The starting design was a 63-residue helical minibinder that lay with its second and third helices against IscA, a bacterial iron-binding protein.

Target sequence: MQGTTLPVQITERAVARIKQLLARRGKPDAYLRIGVRAGGCSGLEYVMQPEDAPRPNDLQFEHEGLRILIDPKSARILQGTTIDYTGELIGSGFRFHNPNAKRQCGCGTSFSL

Starting binder: LEEEIRRMSFDEQMRGMDELDDDMNRKLEAGEASPADVRRFEREMDLYLNDFIRKHMNKPPQQ

Computed backbone of the complex, before any changes:
């Protein structure tokens, strides 16, 4: 099943929460962009945000009913990352664990919905 | 290019990769991307990523 392998693992709790947030915004069928950017702290900042359409260079995946977009550089950097939803009231409640990263920003999850 | 990337900070490398991706997308959206443009994108992105992974991640680059 080549070409359908999502580079990240998303727990059932995280999937459910993402779907809930997309539905609250009236966009239950939006694409979900998952990526990394520089956080200004010399560490990775993880980004999740809804998008209406892919850009031509995006990698596309389907996972548990989510349509996911990841840019090529993020796909390499995120390989092996687990995305969970912990439900903590501080921050977004999502936790990214990338076992391959040396450093991650402490506040480093951005969820723009 | 490779020597310039080696001197870049974490933030500079990340922004460079983002700019490269954005440039490729703009060319593709405009219908102006040649096969040579695609190959150059792939080569330069590999240079960025191999160096970035070596410097900032626990795994050595695979290539």
């Amino acid at each position: 099943m080549q070409g359908t392998t999502l580079p990240v693992q998303i727990t059932e709790r995280a999937v459910a929460r993402i779907k809930q947030l997309l539905a609250r915004r009236g966009k239950p069928d939006a694409y979900l962009r998952i990526g990394v950017r520089a956080g200004g702290c010399s560490g990775l900042e993880y980004v999740m945000q809804p998008e209406d359409a892919p850009r031509p260079n995006d990698l596309q995946f389907e996972h548990e009913g989510l349509r996911i977009l990841i840019d090529p550089k993020s796909a390499r950097i995120l390989q092996g990352t687990t995305i969970d939803y912990t439900g903590e009231l501080i921050g977004s409640g999502f936790r990214f664990h990338n076992p391959n990263a040396k450093r991650q920003c402490g506040c480093g999850t951005s969820f723009s919905l | 290019l490779e020597e310039e990337i080696r001197r870049m900070s974490f933030d500079e490398q990340m922004r460079g990769m983002d700019e490269l991706d954005d440039d490729m997308n703009r060319k593709l959206e405009a219908g102006e991307a040649s096969p040579a443009d695609v190959r150059r994108f792939e080569r330069e992105m590999d240079l960025y990523l191999n160096d970035f992974i070596r410097k900032h991640m626990n795994k050595p680059p695979q290539q």

On helix 2, the binder's F10 and M14 covered the target around A38, while D18, D22 and E29 formed salt bridges to target K73 and R55. Helix 3 rested on the target helix bearing K73, R76 and I77, and the binder's backbone then hydrogen-bonded to the target loop at N100 and K102. All structures and effects on binding described here were computed, and none was observed experimentally.

The first variant combined D21→N and I53→E and was predicted to be beneficial. Binder D21 had hydrogen-bonded to target N57 but sat near another acid, target D71. Asparagine kept the bond without the repulsion. On helix 3, I53 had only grazed target R76, whereas glutamate lay against it and formed a salt bridge, and binder N50 gained a hydrogen bond to the same arginine. Both swaps made electrostatic sense, though their shares could not be separated, and both entered the baseline.

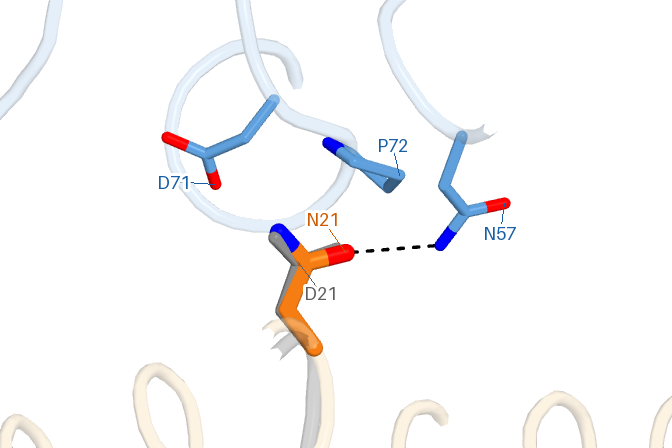
D21→N near target N57, D71 and P72, with the old side chain in gray, the new one in orange and target residues in blue. Dashes in these pictures mark polar contacts in a single prediction; the text follows the consensus of the predictions, so the two can differ.

K59→R came out neutral in silico. Neither side chain held a lasting contact with the target from this spot in the binder's tail, and the charge was unchanged. The baseline kept lysine.

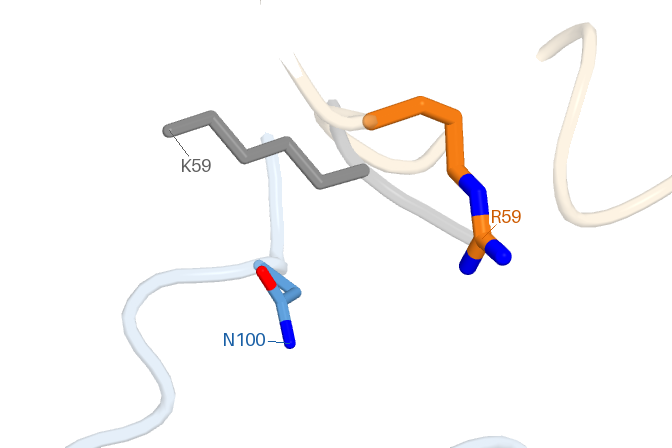
K59→R with target N100.

With Q13→L and M24→F, the modelled interaction got stronger. Binder M24 had only brushed target N57, and phenylalanine settled against it, plausibly because a flat ring offers a broad surface to an amide side chain. Position 13, also on helix 2, stayed clear of the target before and after, although leucine may have helped the helix itself. Neither was tested alone, and the two were carried forward together.

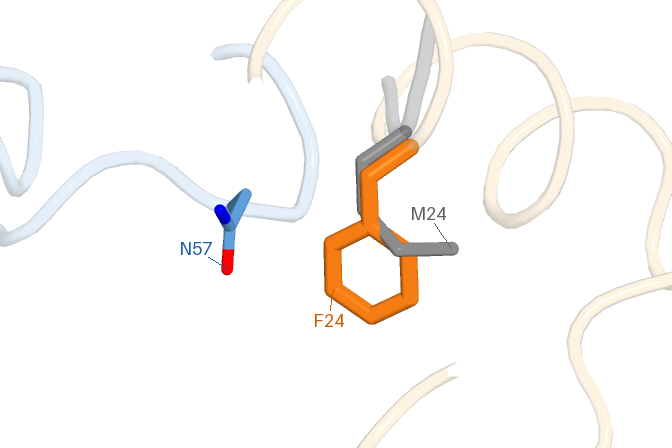
M24→F beside target N57.

F52→Q with R54→Y gave a large predicted loss. The variant could not be placed reliably on the target, so only the old contacts offered clues. Binder F52 had covered target I77, a hydrophobic pairing that glutamine would reproduce poorly, while R54 had made only glancing contact with target K102. Losing the ring was the more obvious suspect, but either swap could have been responsible. Both were dropped.

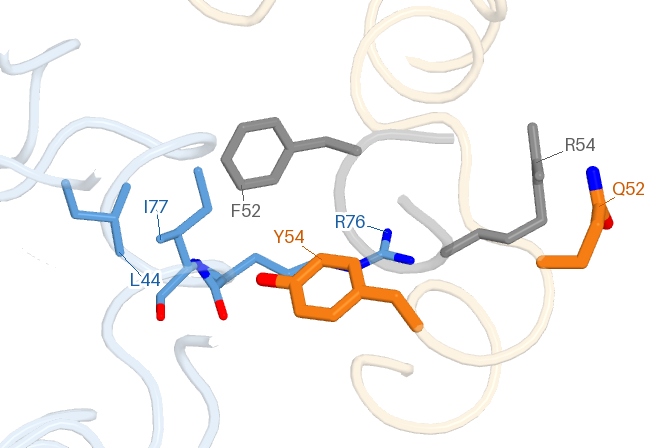
R54→Y and F52→Q laid onto the earlier design's pose, with target L44, R76 and I77.

M17→D was predicted to be strongly deleterious. The methionine, on helix 2, had lain against target K73, and with aspartate no dependable binding arrangement emerged. An acid beside a lysine can look attractive, but much of a lysine is hydrocarbon, which methionine can cover. Aspartate is short, costly to bury and poor in helices, and here it adjoined the binder's own D18. Any of these could explain the result, and methionine stayed.

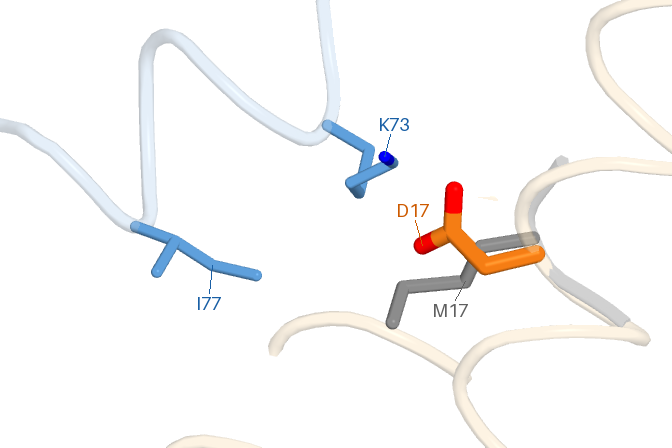
M17→D laid onto the earlier design's pose, with target K73 and I77.

Swapping E29→R and A36→E made no appreciable difference to predicted binding. Position 29 lost its salt bridge to target R55 but still leaned on target P56, which binder N25 now touched as well. Position 36, on helix 3, was out of contact either way. The lost bridge therefore seemed dispensable, perhaps because binder D22 also served that arginine. The baseline was unchanged.

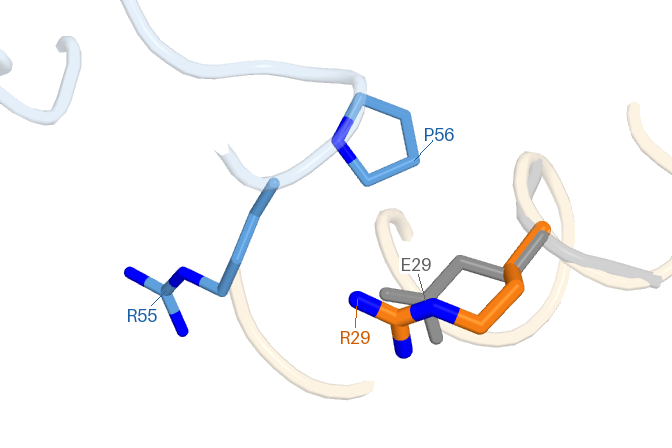
E29→R with target R55 and P56.

The modelled interface deteriorated sharply with D22→E and K55→L, and the binder shifted on the target. D22 had paired with target R55, but the glutamate paired with target K102 instead. Binder K55 had made a backbone hydrogen bond to that K102, whereas leucine made no lasting contact. Binder F10, F41 and M45 lost their contacts with target S42, N57 and K73, respectively, while M14 picked up target I77. The new salt bridge apparently did not make up for the disturbed fit, and both swaps were discarded.

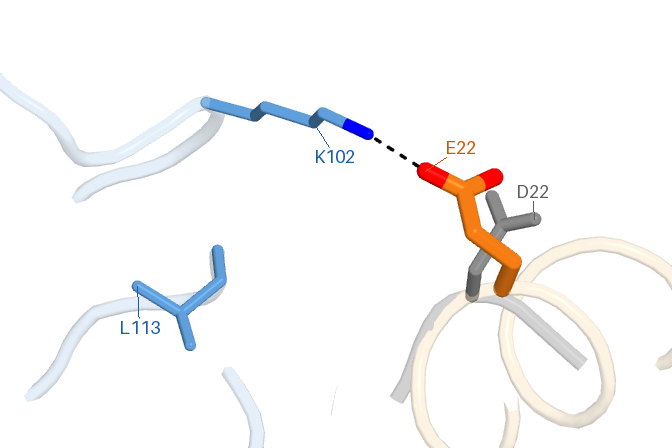
D22→E with the old binder laid onto the new pose, showing target K102 and L113.

F10→M plus F52→K underperformed badly in silico and yielded no trustworthy pose. Binder F10 had spread across target A38, S42, G43 and L44, and F52 had covered target I77. Methionine is at least hydrophobic, whereas lysine would bring a charge to the isoleucine. This was another large loss involving F52, again with a second swap clouding the cause. The baseline retained both rings.

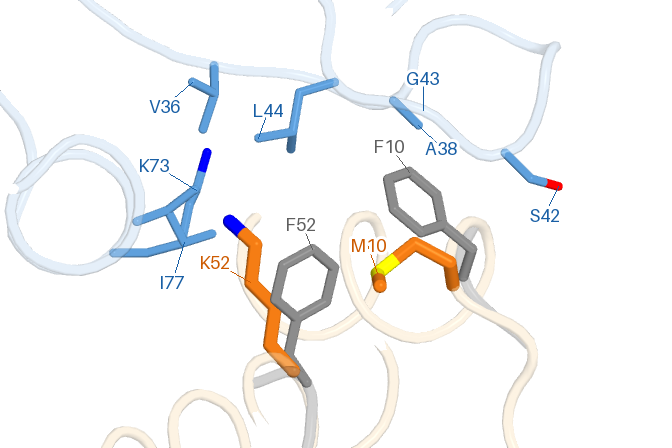
F10→M and F52→K laid onto the earlier design's pose, with target residues including A38, S42, G43, L44 and I77.

For D46→E with R54→I, the predicted loss was large, and the complex could not be modelled with confidence. Binder D46 had formed a salt bridge with target R76, and an extra methylene could have upset its geometry. However, R54 had now been replaced in two heavy losses despite hardly reaching target K102, so it may have had a role that the contacts did not reveal. Neither swap was kept.

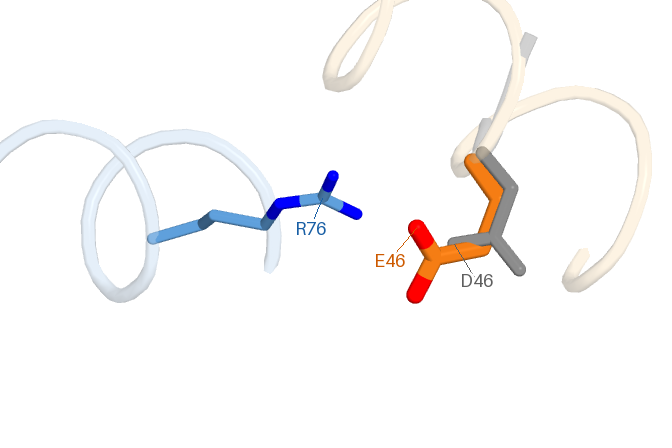
D46→E laid onto the earlier design's pose, with target R76.

K59→R, tried on the current baseline, was again predicted to be neutral. This time the lysine had rested against target N100, and arginine gave up that contact. It seemed to be worth little, and lysine remained.

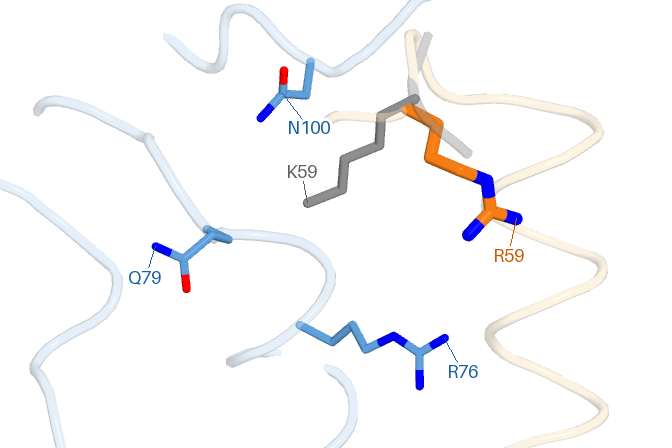
K59→R with target R76, Q79 and N100.

Q62→R left the modelled interaction about as strong as before. The glutamine, near the binder's C-terminus, had touched target R76 in the baseline model, while arginine found no stable partner. A mobile chain end probably contributes little either way, and the swap was not adopted.

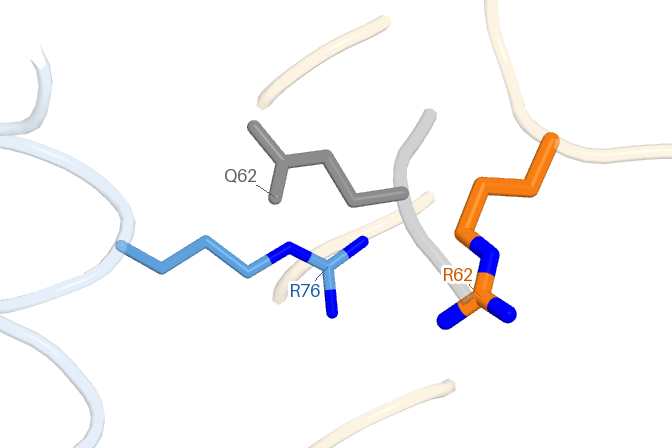
Q62→R with the old binder laid onto the new pose, showing target R76.

L47→A brought neither a predicted gain nor a loss. This helix 3 position did not engage the target with either side chain. Binder N58 gained a hydrogen bond to the backbone of target P99, with no evident benefit, so the baseline stood.

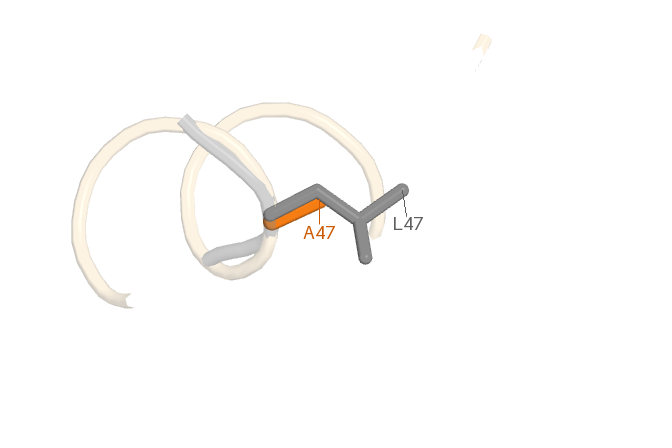
L47→A, with no target residue close enough to be drawn.

F10→K was predicted to be neutral. The ring's spread over target A38, S42, G43 and L44 gave way to a lysine that touched G43 and hydrogen-bonded to the backbone of S42, while binder M14 gained contact with target I77. Those new contacts may have offset the lost ones. Position 10 thus did not seem to require a ring, which pointed toward F52→K in the earlier pair, although F10→M was never tested alone. Phenylalanine stayed in the baseline.

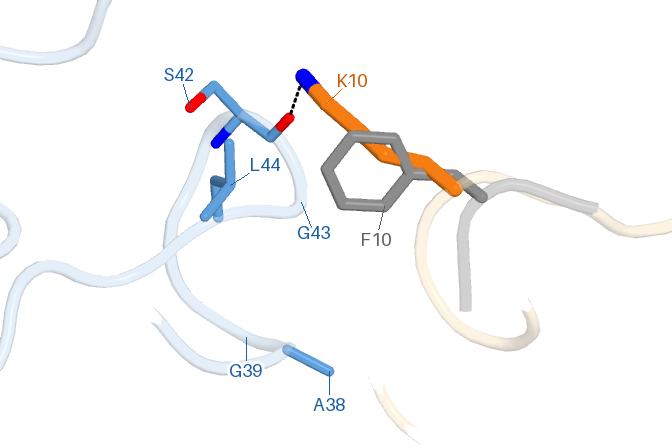
F10→K with target A38, G39, S42, G43 and L44.

The variant carrying E2→P outperformed the baseline in silico. Neither residue contacted the target from the start of helix 1, so the contacts did not explain the gain. Proline is often comfortable in the first turn of a helix and might have steadied the binder there. It joined the baseline.

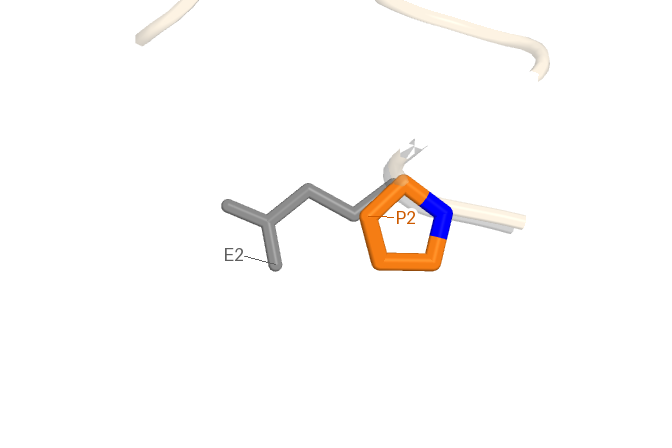
E2→P, with no target residue close enough to be drawn.

L28→Y together with D46→E made the modelled interaction much weaker. Binder L28 had fitted against target P56 and N57, but the bulkier tyrosine touched only P56. Further along helix 2, F10 lost target S42 and M14 lost target V36, while D18 left the vicinity of target D71 and engaged R37 and the A38 backbone. E46 still bridged to target R76, so glutamate could reach that partner. Tyrosine may have unseated the helix, yet both variants containing D46→E fared very poorly, leaving that swap under suspicion too. Both were rejected.

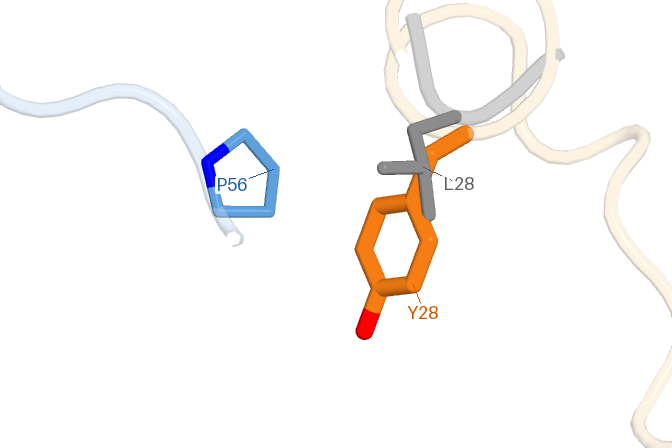
L28→Y with the old binder laid onto the new pose, showing target P56.

N25→T and N58→M were predicted to be deleterious as a pair. Binder N25 had hydrogen-bonded to the backbone of target N57. The shorter, β-branched threonine touched target R55 and P56 but lost that bond. In the tail, M58 preserved both the backbone hydrogen bond to target N100 and the contacts with N100 and K102. Binder D18 also moved away from target D71, without rescuing the variant. Position 25 looked the likelier cause, and both asparagines were retained.

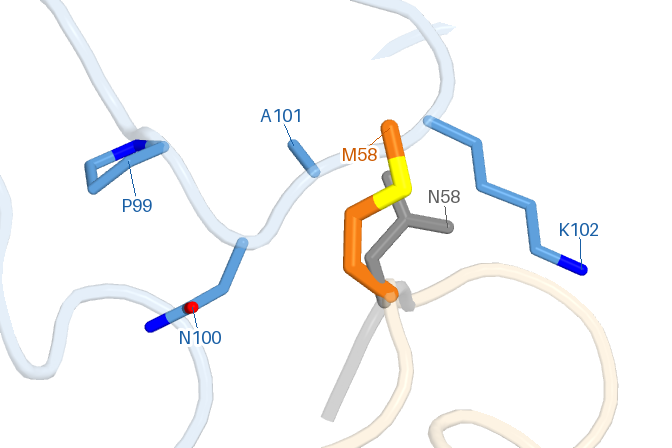
N58→M with target P99, N100, A101 and K102.

With N21→D and P60→D, the modelled interface deteriorated. Aspartate at binder position 21 restored the repulsion with target D71 and, unlike in the starting design, made no hydrogen bond to target N57. Position 60 in the tail remained out of contact. Binder F10 lost target S42 and E53 no longer lay against target R76, while D18 traded its place near target D71 for R37 and the A38 backbone, and R54 gained a backbone hydrogen bond to target K102. The result agreed with the earlier gain involving D21→N, though neither variant isolated that position. The baseline held.

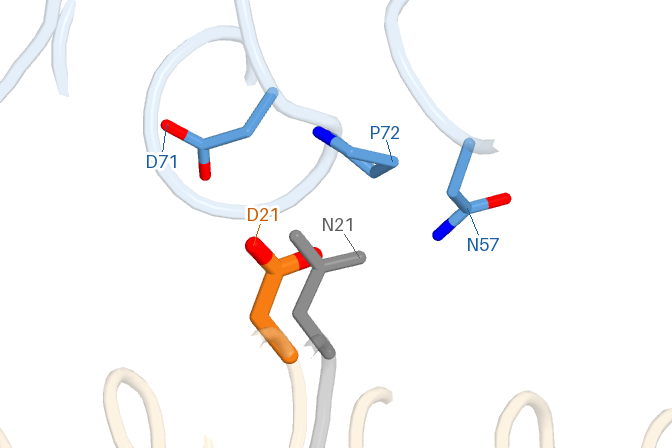
N21→D with target N57, D71 and P72.

The best design overall carried E2→P, Q13→L, D21→N, M24→F and I53→E. It showed a large predicted gain over the start, with a confidently modelled interface.

Final binder: LPEEIRRMSFDELMRGMDELNDDFNRKLEAGEASPADVRRFEREMDLYLNDFERKHMNKPPQQ

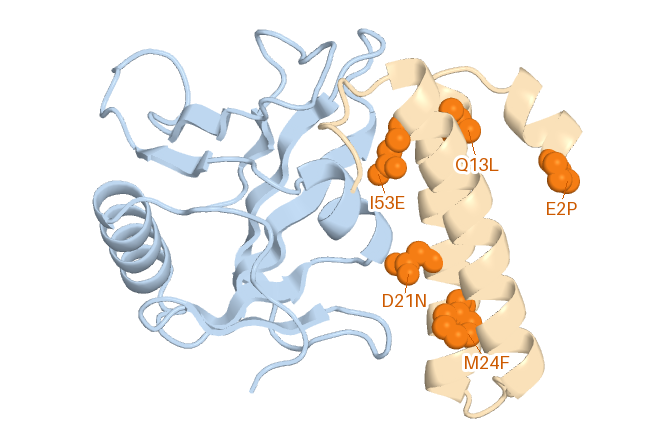
The final complex, with the target in pale blue, the binder in pale orange and the side chains that differ from the start as orange spheres.

Taken together, the predictions favored a binder with hydrophobic side chains over the target's K73 and I77, supplied by M17, M45, L49 and F52, and with M14 near target A38. Around target P56 and N57, they favored neutral hydrogen-bonding amides at binder positions 21 and 25, flanked by F24 and L28. Acids suited the places facing the target's basic residues, with D18 at K73, D22 at R55, and D46 and E53 at R76. The binder's backbone from 55 to 58 held the target's N100 and K102, while positions 10, 29, 36, 47, 59 and 62 tolerated the swaps in the neutral variants.

The clearest thing to avoid was aspartate at binder position 17. On the weaker evidence of paired swaps, the predictions also argued against an acid at 21 near target D71, a polar residue at 52, threonine at 25, tyrosine at 28, lengthening D22 or D46, and replacing R54 or K55.